Fitting a nanobody loop to a YCII-related domain

The site on this YCII-related domain-containing protein poses a mixed chemical problem. An acidic loop and a proline-tipped helix lie beside glycine-rich strands, so a binder must satisfy charges, cover nonpolar surface and meet exposed backbone within a small space.

The target sequence is: MTQYLLAVHHSEDDETPSPDEMQKAYRQVDEFNKELQASGAWVFAGGLHPPSSATVVRSQGGDVLTTDGPFAETKEQLGGFWIIEVADLDAALSWAGKASAACMGPVEVRPFQEEPDA

The starting binder, a nanobody of 122 residues, is: QVQLQESGGGLVQAGGSLRLSCAASGSTSSIRLYGWYRQAPGKEREFVATINNKGRIEYADSVKGRFTISRDNAKNTVYLQMNSLKPEDTAVYYCAVVARSYYPFLGYELYWGQGTQVTVSS

Co-folded model of the target and the binder:
């Protein structure tokens, strides 16, 4: 079993959904989360505050430098994520397809590095 | 957060006109789309019109040529001009807003007004 990050990204260039599309999306995300939890693959999920709430911290030569804003200024920004535990990448991609359909946006799949044996 | 206040509803004779207004307040810079929906007694809420932040307008077939959606960006207000009203247009009319949001997984959030009654007598 391997853990995977399923990261949802949002773009300012996306076409704005209609109110009908929004209500459908709320239902789809709720049902996706319930399905994921029922499967036993759910580890964690969370939505993030806007990129404007981000801060980048760097430690250089004993000094700490902080910079407001996200790490990179891009049109697409991380909005939230799931951490899931599944057998392999094919299983993770299957969940990510469902997540992307529910969220109306792209989902980036990244495997976690395995921890050394204790 | 966005708050919506509708006004302009009332009683009108068939063939008459009304103009609905919806004033938005709060995080209005995040608004990307305004819409009008309506709900008659015993029916599901139905689409009437939308206007997005780029000026694209959509209408339900049942209102095309009779209703006009417009907005005033300076006042954060959307309007629905309703002409040639029919008894079938009787409903509670709801303002809707879709705003940019980074909190939900969806990147947007939907807000509804409280509704304003429109009654068209024959």

Residues are numbered sequentially along each chain, not by an antibody scheme. All structures and effects on binding here are computational judgments of a modelled interface, not measurements. Each variant is made from the reference, the best design up to that point, and compared with it.

The first swap is A96W, at the base of the binder's CDR3 loop, where Ala96 rests against the target's Pro19. Relative to the reference, predicted binding deteriorates. Tryptophan still meets Pro19, but the binder's Leu33 and Val98 lose it, and its Tyr37 loses a hydrogen bond to the backbone of target Asp20. The large ring probably crowds a proline that several side chains share. Alanine stays.

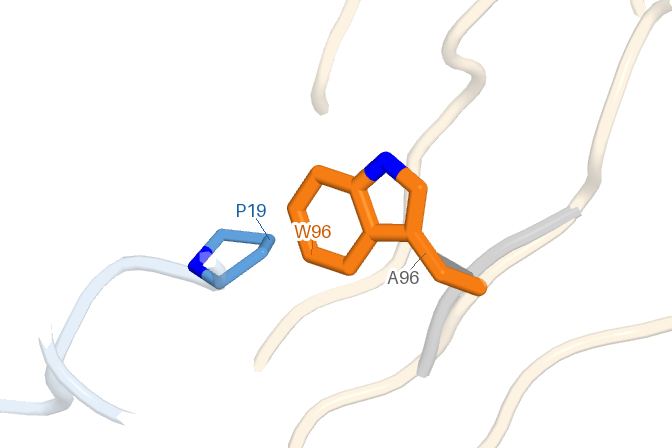
A96W beside target Pro19, with the old binder laid onto the new pose; in close-ups the old side chain is gray, the new one orange and target residues blue. Here and below, any dashes link polar atoms that lie close in one sampled model; the description keeps to bonds found in a majority of the models.

Y102G removes a CDR3 tyrosine that hydrogen-bonds to the target's Glu12 and lies against its His49, Pro50 and Pro51. In silico, the swap should not appreciably alter affinity. Glycine only grazes target Gly47, Leu48 and Pro50, which suggests that the tyrosine contributes less than its contacts imply. The reference is unchanged.

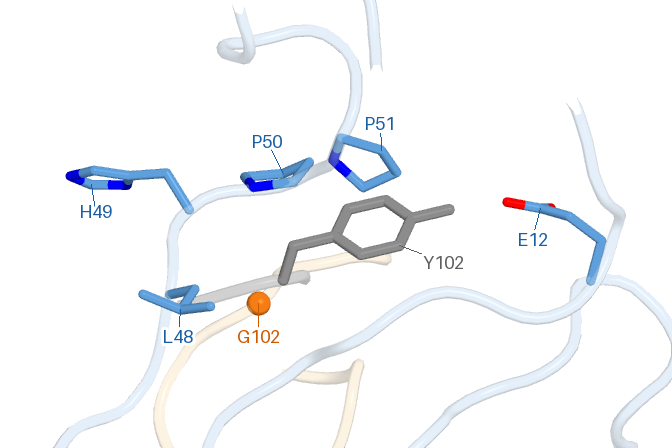
Y102G with target Glu12, Leu48, His49, Pro50 and Pro51.

R56K/Y108M alters CDR2's Arg56, salt-bridged to target Glu15, and CDR3's Tyr108, which covers target Thr16, Pro17 and Met22 and hydrogen-bonds to the Asp14 backbone. By the model's reckoning, this variant binds about as well as the reference. Lysine scarcely reaches Glu15, and methionine keeps only Pro17 and Met22. Neither lost polar bond appears essential, though new packing between binder Tyr103 and target Tyr26 may compensate. Neither swap is kept.

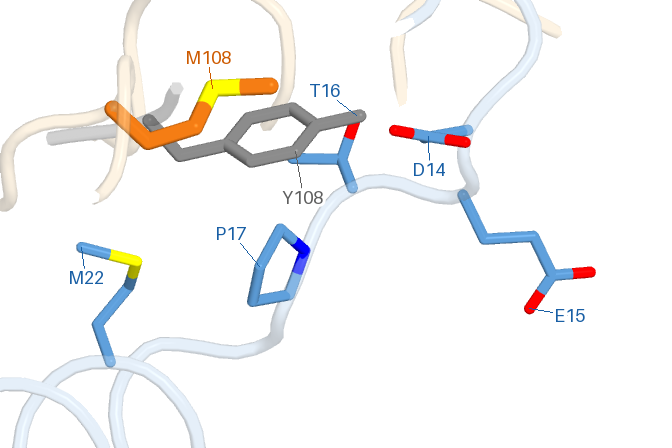
Y108M with target Asp14, Glu15, Thr16, Pro17 and Met22.

Y102G/L110F pairs the same tyrosine removal with a change at CDR3's Leu110, which nestles among the target's Pro19, Met22, Gln23 and Tyr26 and bonds to Tyr26 through its backbone. The predicted verdict is strongly unfavorable, and the pair is dropped. The model cannot place this binder with confidence, so there are no contacts to read. Since Y102G alone is tolerated, suspicion falls on the phenylalanine, perhaps too bulky for the helix face, or on the combination.

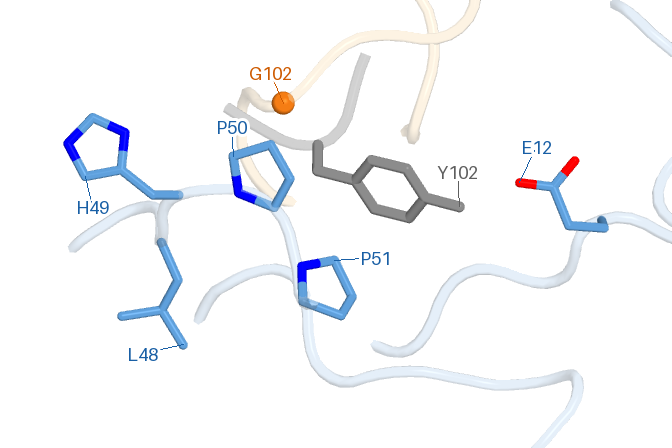
Y102G with target Glu12, Leu48, His49, Pro50 and Pro51, the variant laid onto the earlier design's pose.

E109K reverses the charge of a CDR3 glutamate that only brushes target Met22 and Tyr26. Modelled binding persists essentially unchanged. Lysine makes the same glancing contacts, so charge here seems to matter little. Glutamate remains.

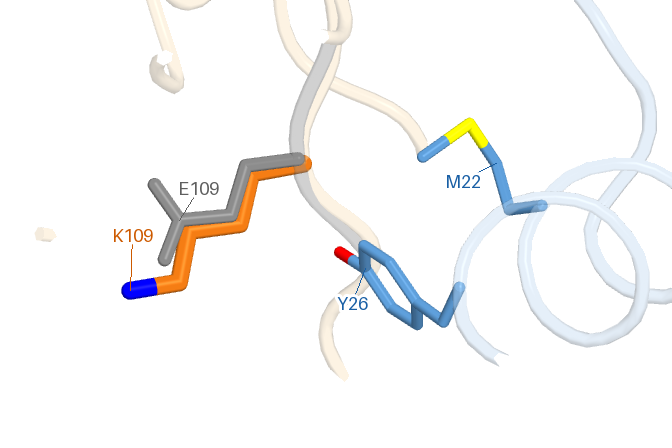
E109K with target Met22 and Tyr26.

Y103G/Y108W changes two CDR3 tyrosines: Tyr103, in faint contact with target Gly47 and Leu48, and Tyr108, on the target's stretch from Asp14 to Met22. The computation says that the pair should raise affinity, and it becomes the reference. Trp108 trades the backbone hydrogen bond for packing on Asp14 and keeps Thr16, Pro17 and Met22, while Gly103 skims target His10 and Gly79. The binder's Arg100 gains a salt bridge to Asp14 and its Glu109 a hydrogen bond to Tyr26, although its Phe105 loses a backbone bond to His10. A broader ring and a freer loop may both help, but their shares cannot be separated.

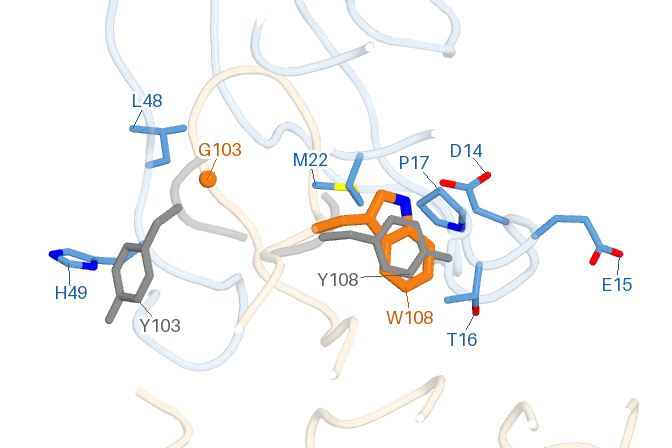
Y108W and Y103G with target Asp14, Glu15, Thr16, Pro17, Met22, Leu48 and His49.

Y102W/E109D enlarges binder Tyr102, now against target His10, Pro50 and Pro51, and shortens Glu109, hydrogen-bonded to target Tyr26. The model rates this variant a stronger binder than the reference, and both swaps carry forward. Tryptophan keeps those contacts and adds target Ser11, Glu12 and Gln77, whereas aspartate gives up the hydrogen bond. Binder Pro104 also gains backbone bonds to target His10 and Gly80. Wider coverage by the indole is a plausible cause, though neither swap is tested alone.

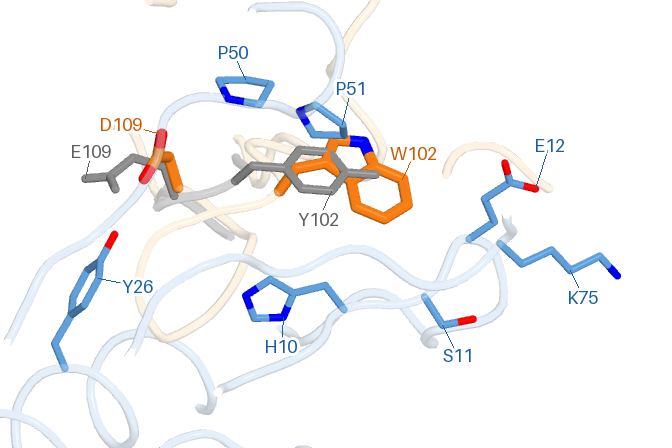
Y102W and E109D with target His10, Ser11, Glu12, Tyr26, Pro50, Pro51 and Lys75.

R32K exchanges one basic residue for another in CDR1, where Arg32 leans on target Thr16. The computed verdict is neutral. Lysine leans on Thr16 too, so the contact probably needs no guanidinium group. Arginine is retained.

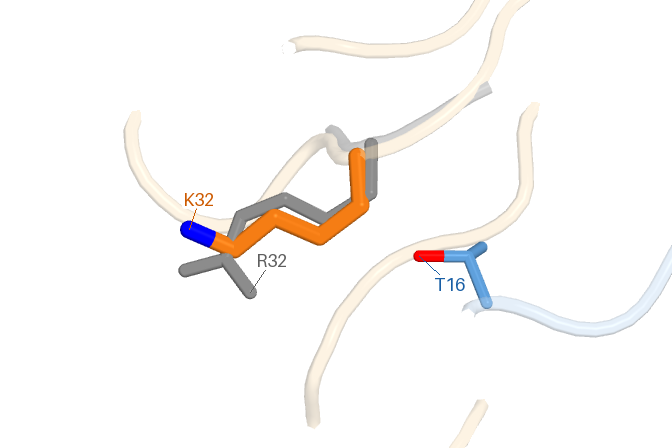
R32K with target Thr16.

P104G replaces a CDR3 proline that sits on target Gly47 and makes backbone hydrogen bonds to His10 and Gly80. Predicted binding improves, and this variant is the new reference. Glycine keeps the His10 bond and now pairs with the backbones of target Leu48 and Gly79, at the cost of a little packing by binder Trp102 and Leu106. Unlike proline, glycine has an amide hydrogen to donate, and its flexibility and lack of a side chain likely let the loop lie close against the target's strands.

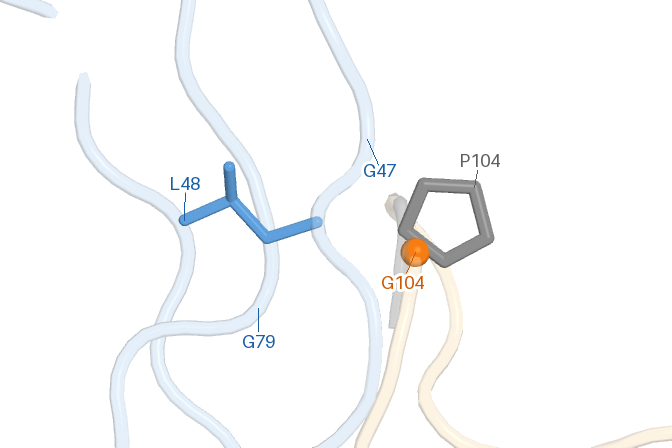
P104G with target Gly47, Leu48 and Gly79.

T50P/L106K alters CDR2's Thr50, at the fringe of target Pro19, and CDR3's Leu106, which packs against target Ala25, Tyr26 and Cys103. In silico, the pair should lower affinity, and it is set aside. Pro50 of the binder makes no lasting contact, and lysine keeps Ala25 and Tyr26 but loses Cys103. A charge on this nonpolar patch may be costly, or proline may disturb the binder's own fold.

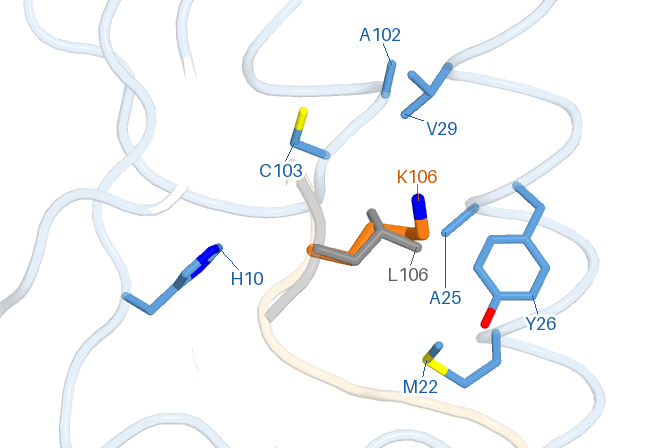
L106K with target His10, Met22, Ala25, Tyr26, Val29, Ala102 and Cys103.

A96F/L110W puts aromatic rings in place of binder Ala96, on target Pro19, and Leu110, which spans the helix from Pro19 to Tyr26. By the model's reckoning, the variant is a much weaker binder and is not kept. Phenylalanine touches Pro19, but binder Leu33 no longer does. Tryptophan holds only Met22 and Gln23, without the backbone bond to Tyr26. Crowding is the likely cause, consistent with earlier rings at both positions.

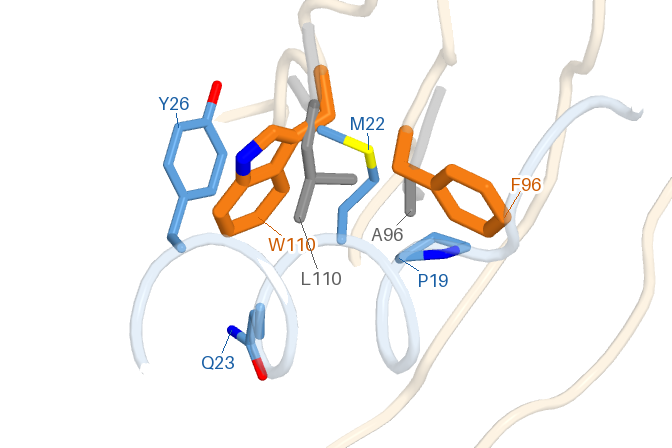
L110W and A96F with target Pro19, Met22, Gln23 and Tyr26.

G104V adds a branched side chain where binder Gly104 makes backbone bonds to target His10, Leu48 and Gly79. The predicted verdict is sharply unfavorable, so glycine stays. Valine makes none of those bonds, and binder Trp102 slips off target Ser11, Glu12 and Gln77. A few contacts gained by neighbors do not make up for this. Valine has an amide hydrogen too, so a donor alone is not enough: its bulk and restricted backbone probably prevent close approach.

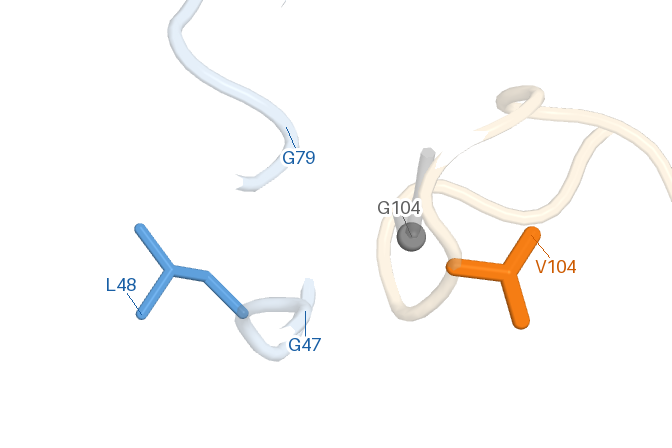
G104V with target Gly47, Leu48 and Gly79.

F105E/L110I changes binder Leu110 on the helix and CDR3's Phe105, which fills a hollow lined by target Val29, Ala45, Gly46, Gly47, Gly80, Phe81 and Trp82. Modelled binding deteriorates, and the reference stands. Glutamate touches only target Trp82 and Cys103, while isoleucine loses Gln23 and the backbone bond to Tyr26. A carboxylate is poorly suited to a nonpolar hollow, but either swap could contribute.

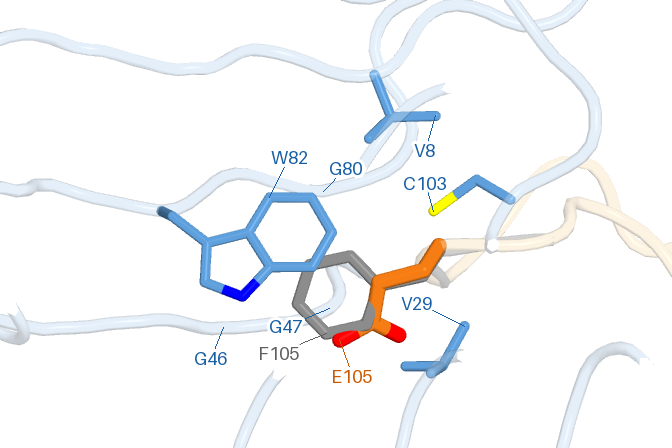
F105E with target Val8, Val29, Gly46, Gly47, Gly80, Trp82 and Cys103.

A96L places an aliphatic side chain where binder Ala96 meets target Pro19. The swap should leave computed affinity about the same. Leucine touches Pro19 while binder Val98, Leu110 and Trp112 lose it, so it appears to replace its neighbors' packing without adding to it. Alanine is kept.

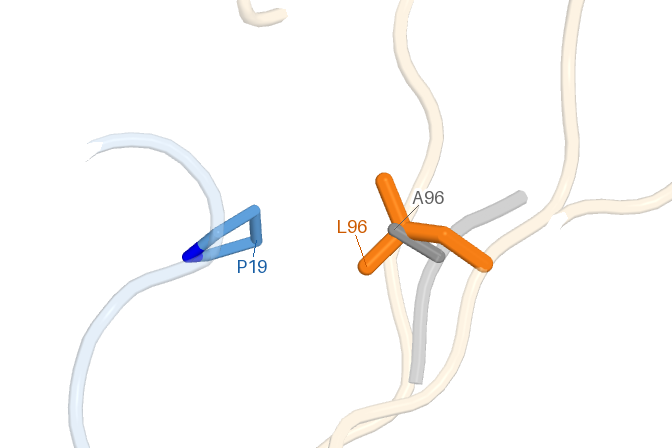
A96L with target Pro19.

V98Y/W102T enlarges CDR3's Val98, set among target Thr16, Pro17, Pro19 and Met22, and shrinks Trp102, spread over target His10, Ser11, Glu12, Pro51 and Gln77. The model judges this variant far weaker, and it is discarded. Tyrosine retains only Met22, threonine loses Pro51 and Gln77, and binder Tyr37 loses its Pro19 packing and a hydrogen bond to Asp20. Because glycine at 102 is tolerated in the starting design, crowding at 98 is a reasonable suspect, though the lost indole may also count.

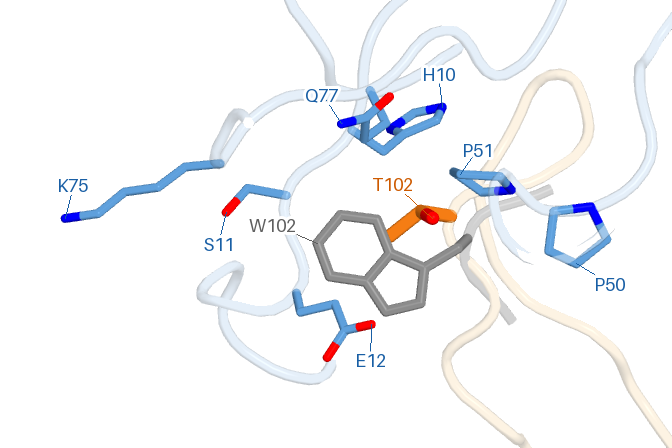
W102T with target His10, Ser11, Glu12, Pro50, Pro51, Lys75 and Gln77.

F105Y/L106G adds a hydroxyl to binder Phe105, in its hollow, and strips Leu106, which lies on target Ala25, Tyr26 and Cys103. The predicted verdict is heavily unfavorable, and neither swap is adopted. Tyrosine packs only on target Tyr26 and Val29, and Gly106 offers just a backbone bond to His10. Binder Gly104 loses its backbone bonds, with Gly103 taking over the one to Leu48. The loop seems to shift, whether because the hydroxyl fits poorly or because the leucine's support is gone.

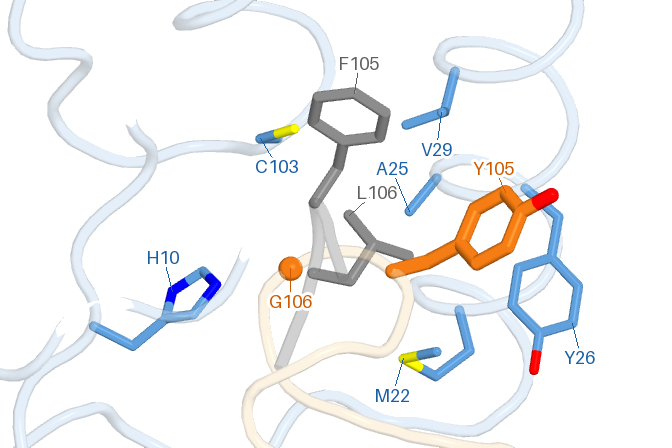
F105Y and L106G with target His10, Met22, Ala25, Tyr26, Val29 and Cys103, the old binder laid onto the new pose.

The best design overall carries Y102W/Y103G/P104G/Y108W/E109D. It is predicted to bind far better than the start, with a confidently modelled interface.

Its sequence is: QVQLQESGGGLVQAGGSLRLSCAASGSTSSIRLYGWYRQAPGKEREFVATINNKGRIEYADSVKGRFTISRDNAKNTVYLQMNSLKPEDTAVYYCAVVARSWGGFLGWDLYWGQGTQVTVSS

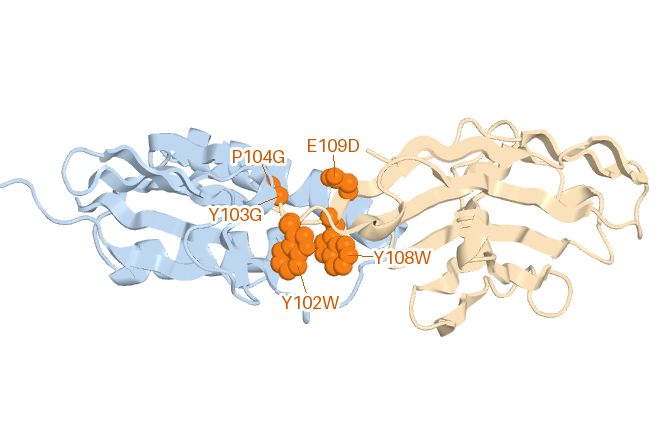
The whole final complex, with the target pale blue, the binder pale orange and the side chains that differ from the start as orange spheres.

The predictions favor a CDR3 that combines close backbone contact with well-fitted nonpolar side chains. The clearest preference is glycine at binder position 104, bonding to target His10, Leu48 and Gly79. Beside it, the favored design has Phe105 in the hollow by target Trp82 and Leu106 on the adjoining helices. Tryptophans at 102 and 108 cover the target's loops, with glycine at 103, although the evidence for these comes from paired swaps. Around target Pro19, compact Ala96, Val98 and Leu110 leave room for the binder's Leu33, Tyr37 and Trp112.

The predictions disfavor tryptophan at 96 and valine at 104. Less certainly, they argue against rings at 98 or 110, polar groups at 105, and charge or lost bulk at 106. Binder positions 32, 56 and 109 appear tolerant of the swaps tried, so the modelled interface seems to depend more on shape and backbone pairing than on these peripheral charges.